User: The target is a bacterial nuclease: MKKIVLTLLSLLILGTSAAQAETVVFNPNSKIYHKLSCHSAQICKVCIKIDKQEAIKRGGRPCKKCGG

The starting binder is a nanobody: QVQLQESGGGLVQAGGSLRLSCAASGNIFSILWEGWYRQAPGKERELVASIHRSGSGYYADSVKGRFTISRDNAKNTVYLQMNSLKPEDTAVYYCAAEPKRDGDYPDYDDDDWTYWGQGTQVTVSS

In silico complex, binder last:
Amino acid sequence: MKKIVLTLLSLLILGTSAAQAETVVFNPNSKIYHKLSCHSAQICKVCIKIDKQEAIKRGGRPCKKCGG
Amino acid sequence: QVQLQESGGGLVQAGGSLRLSCAASGNIFSILWEGWYRQAPGKERELVASIHRSGSGYYADSVKGRFTISRDNAKNTVYLQMNSLKPEDTAVYYCAAEPKRDGDYPDYDDDDWTYWGQGTQVTVSS
């Protein structure tokens, strides 16, 4: 496959959207997701790092302190 | 109990600057977070910026690079420096604070804001 250049494709399909992929720190109990830098994320023992869109699919909402 | 008083709002032309202040009084040593929210007509209230007691600041994408939150511990005052203002920044701006919570539970993750100021109007004309 020649390139992917499929740049046009922006696609949405694979990691070509690396600029669209965003890792967050997600509390699976409260369903709050945080920016990686968030102070609350740094002290959260149950939190996991996952993709933001996956956190949203799991019912996640952005942290009211850091914006998620 | 904590009381918050905003000041510094007003009318400014696009491209201008304002500095909002939020003075805290009462049980100020319990405060862990302070922040600014805004609500424009017909919109939901949204986080603008926040600051943790450690000094770490966080910003909404729409204001990043233009607004700066800071804290003067000697005056118990949090500032929002707003530069390069746009008509879209027109809103009532609210200061908020969250106290330290008791307890150390592994799954505790409460992001509520307990104390709110009464708001200050910012109007940016084109």
């Amino acid at each position: 496959m020649k390139k992917i250049v499929l740049t046009l494709l922006s696609l949405l399909i694979l990691g070509t959207s690396a600029a669209q992929a965003e890792t967050v720190v997600f509390n699976p109990n409260s369903k709050i997701y945080h920016k990686l830098s968030c102070h609350s994320a740094q002290i959260c023992k149950v939190c996991i790092k996952i993709d933001k869109q996956e956190a949203i699919k799991r019912g996640g909402r952005p942290c009211k302190k850091c914006g998620g | 109990q904590v009381q918050l008083q905003e000041s510094g709002g007003g009318l400014v032309q696009a491209g201008g600057s304002l500095r909002l202040s939020c003075a805290a009084s009462g049980n100020i040593f319990s405060i862990l977070w302070e922040g600014w929210y805004r609500q424009a007509p017909g919109k939901e209230r949204e986080l603008v910026a926040s600051i943790h007691r450690s000094g770490s600041g966080y910003y909404a994408d729409s204001v990043k690079g233009r607004f700066t939150i800071s804290r003067d511990n000697a005056k118990n005052t949090v500032y929002l420096q707003m530069n390069s203002l746009k008509p879209e920044d027109t809103a009532v701006y609210y200061c908020a604070a969250e106290p330290k919570r008791d307890g150390d539970y592994p799954d505790y993750d409460d992001d509520d804001w307990t104390y709110w100021g009464q708001g200050t109007q910012v109007t940016v004309s084109s």

How does it sit on the target?

Expert: All structures and outcomes here are computed predictions, with no experiment to confirm them. Numbering is sequential along each chain, not by antibody convention.

The binder gathers around target K64 and K65. In CDR3, E98, D111, D112 and W113 meet this pair, joined by W33 in CDR1, S50 in CDR2 and framework Y37. Binder D111 also forms a salt bridge with target R61, and binder D109 hydrogen-bonds to target N27, S30 and H34. In CDR2, H52 rests against target H39, and Y58 against target S37, C38 and C66.

User: Call the best design so far the template. Which binds more tightly, Y58Q/D107L or the template?

Expert: The template, by a wide predicted margin. Binder Y58 hydrogen-bonds to the backbone of target S37 and H39 besides packing there, while binder D107 only grazes target V46. The variant has no reliable placement, so its contacts are unknown, but losing the ring is the likelier cause.

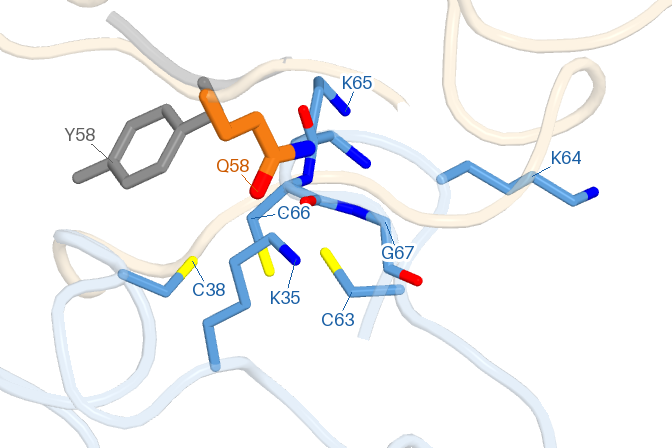
Y58Q overlaid on the template's pose, with the old side chain gray, the new one orange and target residues, including C38 and C66, blue. The close-ups each come from a single predicted structure, whose polar contacts are dashed; the discussion ignores those that don't recur across predictions.

User: Does D107W/D111G disrupt association with the target?

Expert: Yes, predicted association is severely disrupted, with no dependable arrangement left. Binder D111 pairs with target R61, hydrogen-bonds to the K64 backbone and lies against I32. Glycine has no side chain to do this, although the bulky tryptophan at 107 may share the blame.

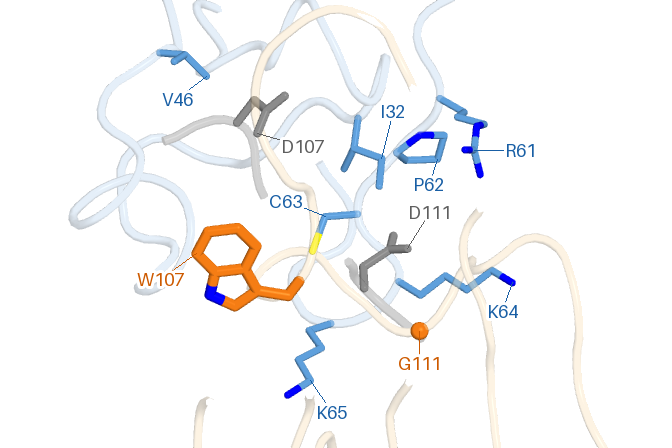
D107W/D111G with target I32, V46, R61 and K64.

User: Would dropping H52S/W113D mean missing a better binder?

Expert: No, predicted binding declines sharply. The changes remove the binder rings lying against target H39 and against K64 and K65. The new contacts cannot be read, but an acid offered to these lysines apparently does not make up for the lost packing.

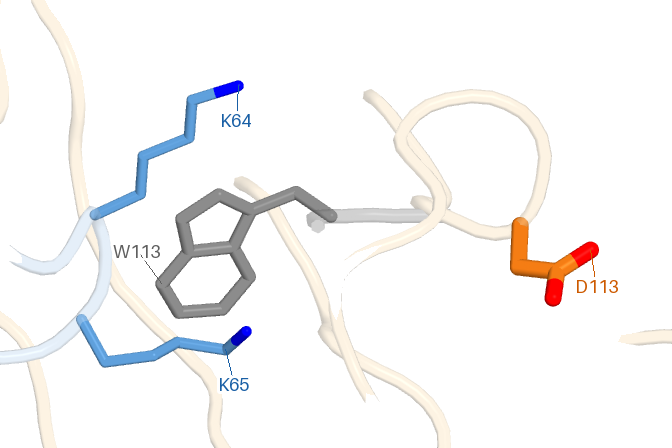
W113D overlaid on the template's pose, beside target K64 and K65.

User: Is H52Q/W113Q expected to enhance or reduce affinity?

Expert: It is expected to reduce it greatly, again leaving the binder's position uncertain. Glutamine offers more length than serine or aspartate, but no flat face for target H39 or the lysines. Both designs suggest that at least one of these rings matters, without showing which.

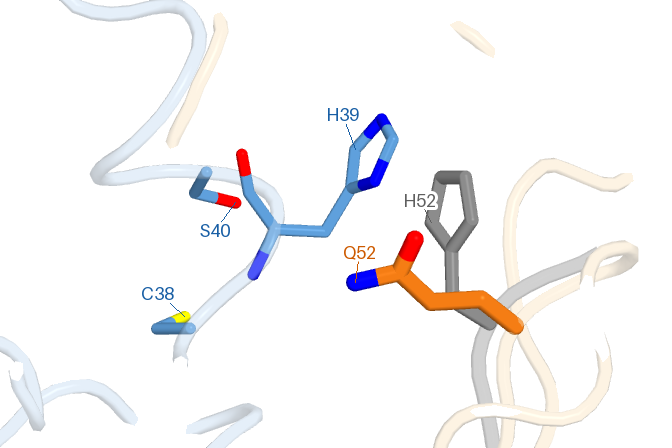
H52Q overlaid on the template's pose, near target C38, H39 and S40.

User: Does Y58H/P106I bind more tightly than the template?

Expert: No, about as tightly in the prediction. Binder H58 still lies against target S37, C38 and C66 but lacks tyrosine's hydrogen bonds, suggesting that ring packing matters more here. Binder I106 loses proline's faint touch on target K45 and V46, and binder D111 stops packing against target C63. The template stays.

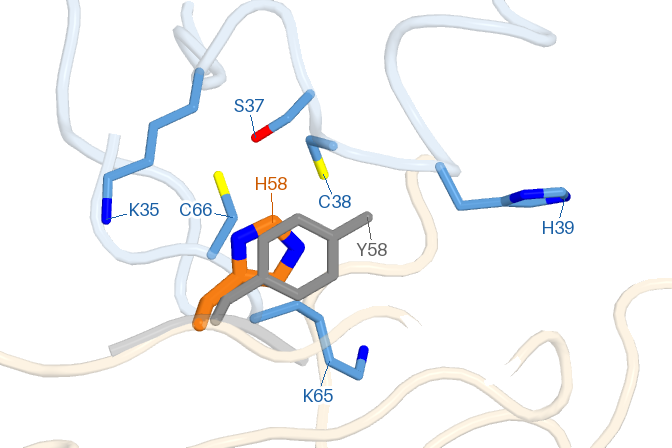
Y58H with target S37, C38, H39 and C66.

User: Would F29S/E98D be a step backward?

Expert: No, a predicted step forward, and it becomes the template. Binder E98 only rests against target K65, whereas D98 adds a salt bridge, perhaps because the shorter acid positions its charge better. Binder D111 loses its packing with target C63. Position 29 has no lasting target contact either way, so E98D is the more plausible contributor, though it is not tested alone.

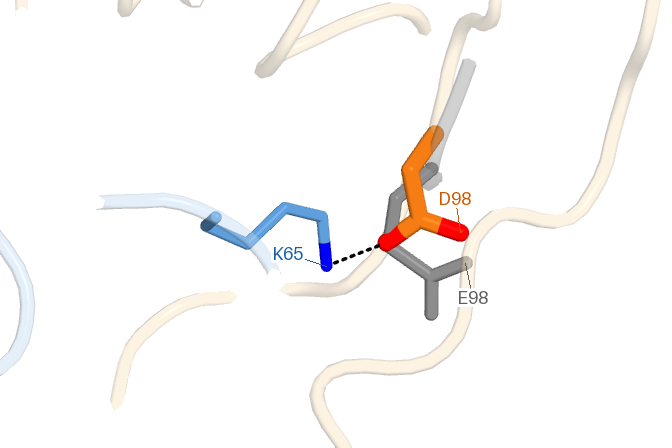
E98D beside target K65.

User: Compare S50A/D98N with the template: which binds more tightly?

Expert: The template is predicted to, by far. Alanine lacks the hydroxyl that binder S50 offers to the backbone of target K65, and asparagine lacks the charge for the salt bridge. No trustworthy complex emerges, possibly because two holds on one lysine go together.

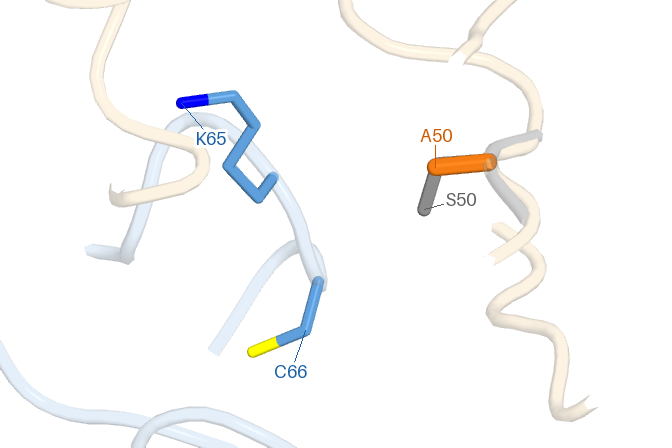
S50A overlaid on the template's pose, beside target K65 and C66.

User: Does K100R/D111S disrupt association?

Expert: Yes, modelled association suffers badly, and the binder finds no clear seat. Binder K100 has no stable target contact to lose. Suspicion falls on D111S, since a short, neutral serine cannot form the salt bridge to target R61.

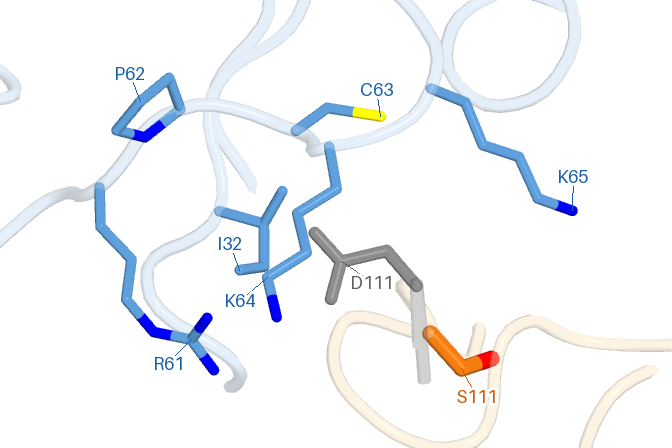
D111S with target I32, R61, K64 and K65.

User: If I leave out D98T/D111Y, do I miss a better binder?

Expert: No, computed binding falls steeply. The binder loses the acids that pair with target K65 and R61, and tyrosine may also crowd the space beside target I32. Without a credible complex, that remains an inference.

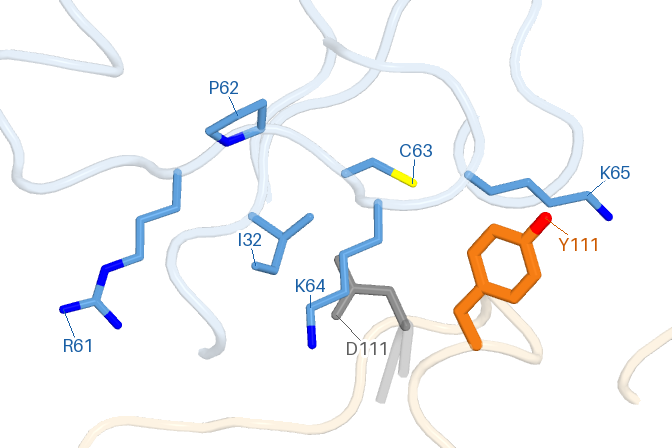
D111Y with target I32, R61 and K64.

User: Should Y58G/D104M raise or lower affinity?

Expert: It is expected to lower it greatly, with no settled binding position. Binder D104 merely brushes target I43, whereas glycine at 58 removes the whole ring from target S37, C38 and C66. As with glutamine there, lost packing is the likely problem.

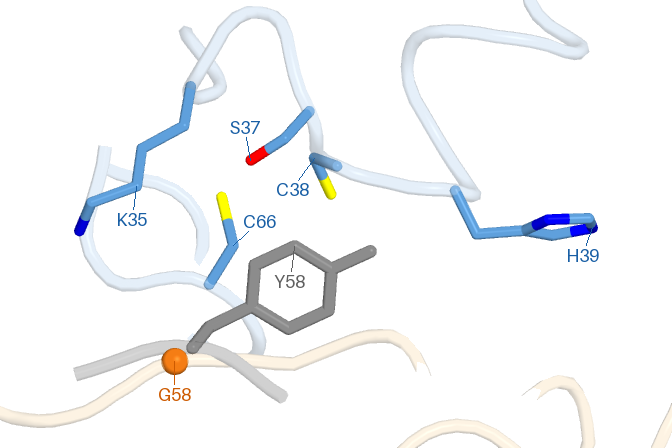
Y58G with target S37, C38, H39 and C66.

User: Does K100R/D102G hold the target more tightly than the template does?

Expert: No, it is predicted to hold far less tightly. In this template, binder D102 hydrogen-bonds to target H39 and leans on I43, while K100 has no steady partner. Glycine may forfeit those contacts and loosen CDR3, but the variant's placement is too uncertain to tell.

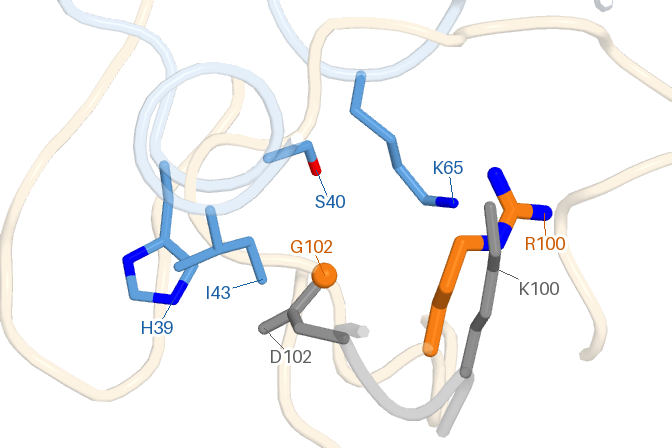
K100R/D102G overlaid on the template's pose, with target H39, S40, I43 and K65.

User: Would P99L/T114P set the binder back?

Expert: No, predicted binding improves, and this becomes the template. Neither position touches the target consistently, before or after. Neighboring binder W113 regains the packing against target K64 seen in the starting design. Removing one proline and adding another may adjust the base of CDR3, though their separate effects are unknown.

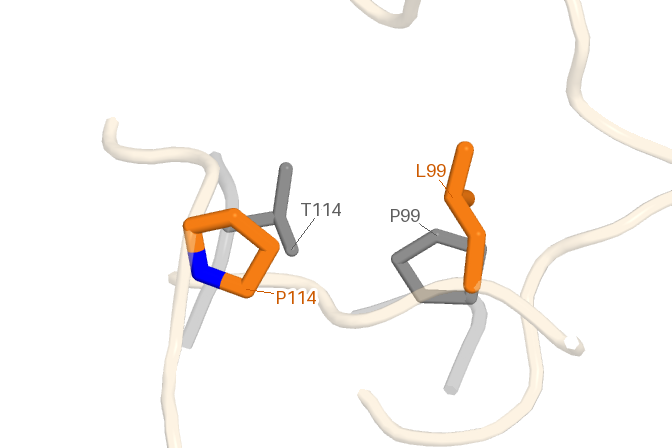
P99L/T114P, with no target residue close enough to draw.

User: Between Y105D/Y108D and the template, which binds more tightly?

Expert: Y105D/Y108D is predicted to, and it becomes the template. Contacts do not explain this, as neither the tyrosines nor the aspartates steadily meet the target. Extra negative charge might suit this lysine-rich site from a distance, or alter the loop's shape.

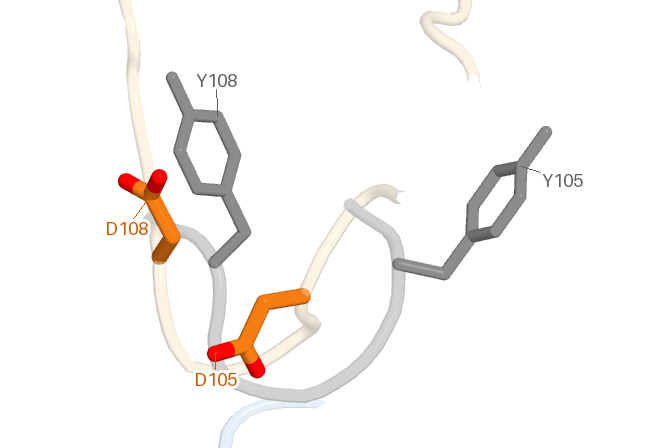
Y105D/Y108D, with no target residue within drawing range.

User: Does K100R/D104G disrupt association?

Expert: No, predicted association is essentially unaffected, and the template stays. Neither binder position engages the target with its old or new residue. Tolerance of K100R here suggests that its earlier partners, D111S and D102G, drive those losses, although the template has since changed.

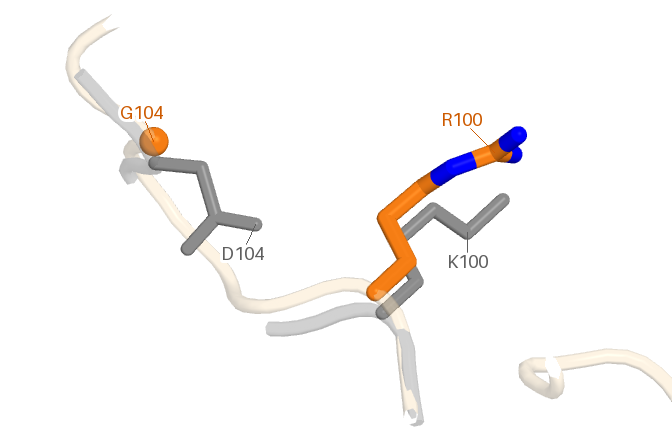
K100R/D104G, with no target residue near enough to show.

User: Would skipping D102P/D104G cost me a better binder?

Expert: No, it is predicted to bind about the same, so the template is kept. By now binder D102, like D104, has no persistent target contact, and the replacements make none. That may be why position 102 tolerates a change here. Binder D111 loses its backbone hydrogen bond to target K65 at no evident cost.

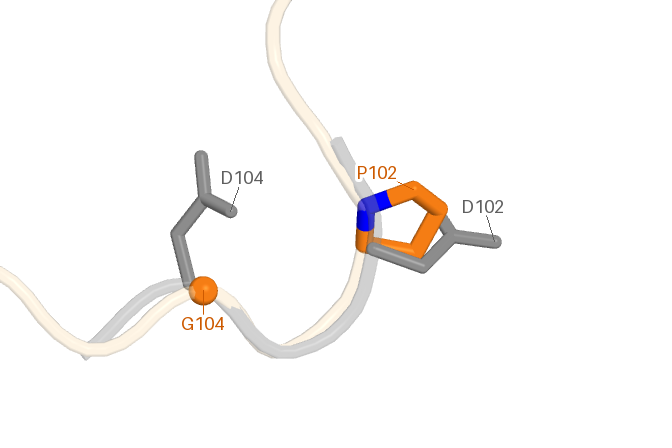
D102P/D104G, with no target residue close enough to appear.

User: Is W33Y/D109N expected to enhance or reduce affinity?

Expert: It is expected to reduce it severely, leaving no reliable fit. Binder W33 spans target H39 and K65, which a smaller ring may cover less well. Binder D109 hydrogen-bonds to target N27, S30 and H34. Asparagine removes its charge and swaps an acceptor for a donor, which could upset that network.

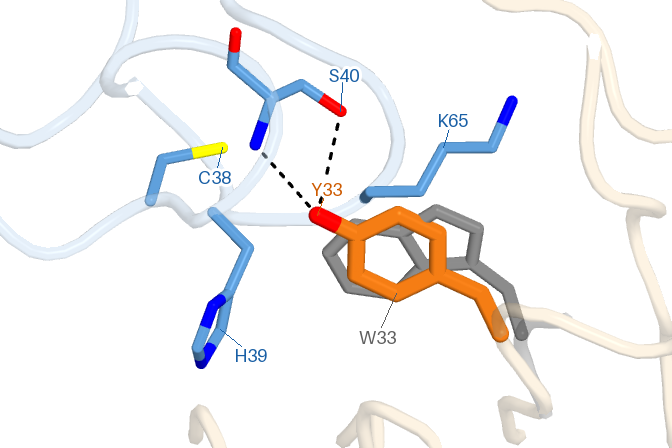
W33Y with target C38, H39, S40 and K65.

User: Does Y58W/D109N bind more tightly than the template?

Expert: No, far less tightly by prediction, and its contacts are unresolved. D109N is common to this loss and the previous one, pointing toward the network around target N27. Still, tryptophan may be too large for tyrosine's place against target C38 and C66, so neither change is singled out.

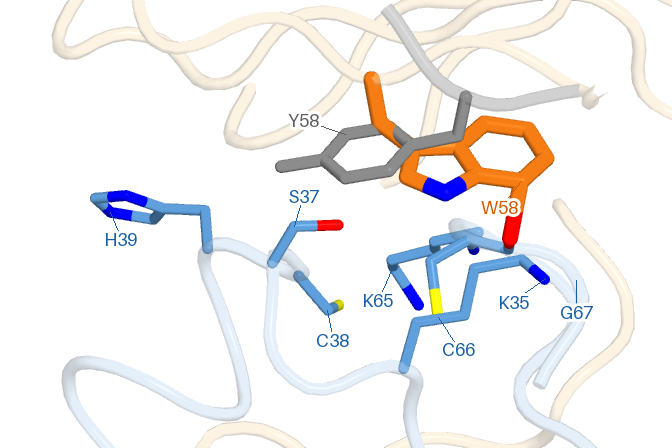
Y58W with target S37, C38, H39 and C66.

User: Would S50H/D111S be a step backward?

Expert: Yes, modelled binding worsens greatly, with no convincing complex. Histidine puts a ring where the binder's small serine meets the backbone of target K65, and D111S again removes the partner of target R61. Either could account for the loss.

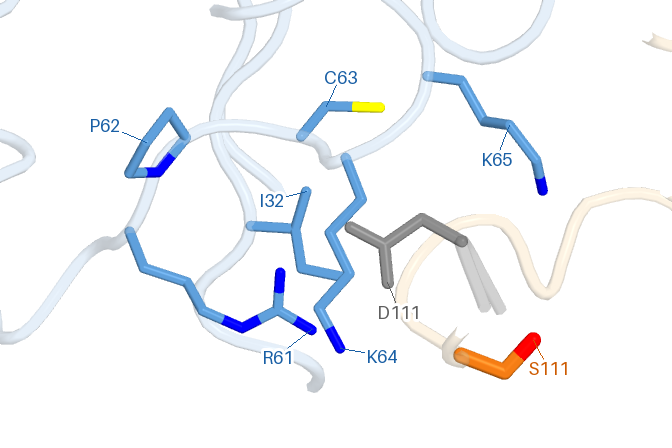
D111S overlaid on the template's pose, with target I32, R61, K64 and K65.

User: Which binds more tightly, Y59F/W113K or the template?

Expert: The template, by a large computed margin. Binder Y59 only skims target K35, but W113 lies against target K64 and K65 and hydrogen-bonds to the K64 backbone. The variant cannot be placed with confidence. Trading that ring for a positive charge beside two lysines is the probable cause.

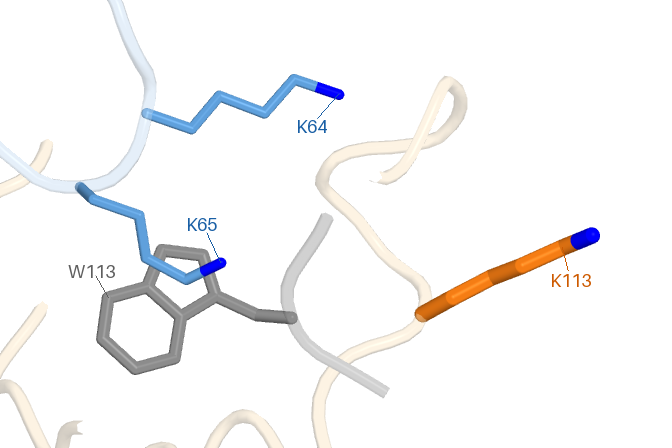
W113K overlaid on the template's pose, beside target K64 and K65.

User: Which design is best overall?

Expert: The one carrying F29S/E98D/P99L/Y105D/Y108D/T114P: QVQLQESGGGLVQAGGSLRLSCAASGNISSILWEGWYRQAPGKERELVASIHRSGSGYYADSVKGRFTISRDNAKNTVYLQMNSLKPEDTAVYYCAADLKRDGDDPDDDDDDWPYWGQGTQVTVSS

It is predicted to bind far better than the start, with moderate confidence in the interface. The original core remains, joined by the salt bridge from binder D98 to target K65. Binder P106 now rests on target I43, and binder D107 hydrogen-bonds with target N27, K45 and V46.

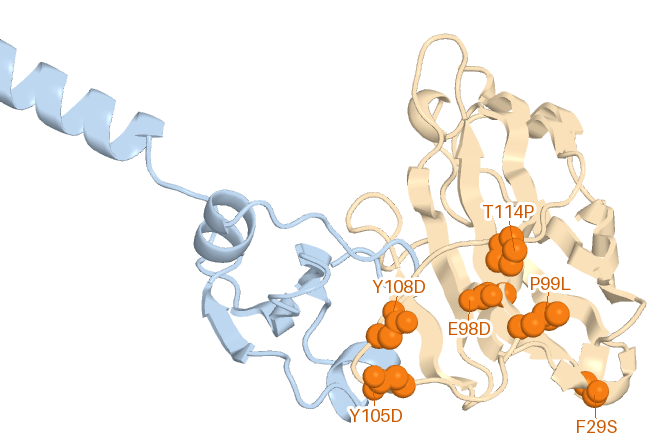
The final complex, with the target pale blue, the binder pale orange and side chains that differ from the start as orange spheres.

User: What does this target want from a binder?

Expert: The predictions favor well-placed acids surrounded by rings, though paired changes make each position's role an inference. Aspartate suits binder position 98 for target K65, 111 for target R61, and 109 for target N27, S30 and H34. Binder W33, H52 and W113 supply flat surfaces for target H39, K64 and K65. Binder position 58 appears to need a modest ring, tyrosine or histidine, and position 50 a small hydrogen-bond donor.

The predictions argue against neutralizing those acids, stripping the rings, enlarging positions 50 or 58, or putting a charge at 113. They favor keeping that core, using the shorter acid at 98, and varying CDR3 positions that lack direct target contact.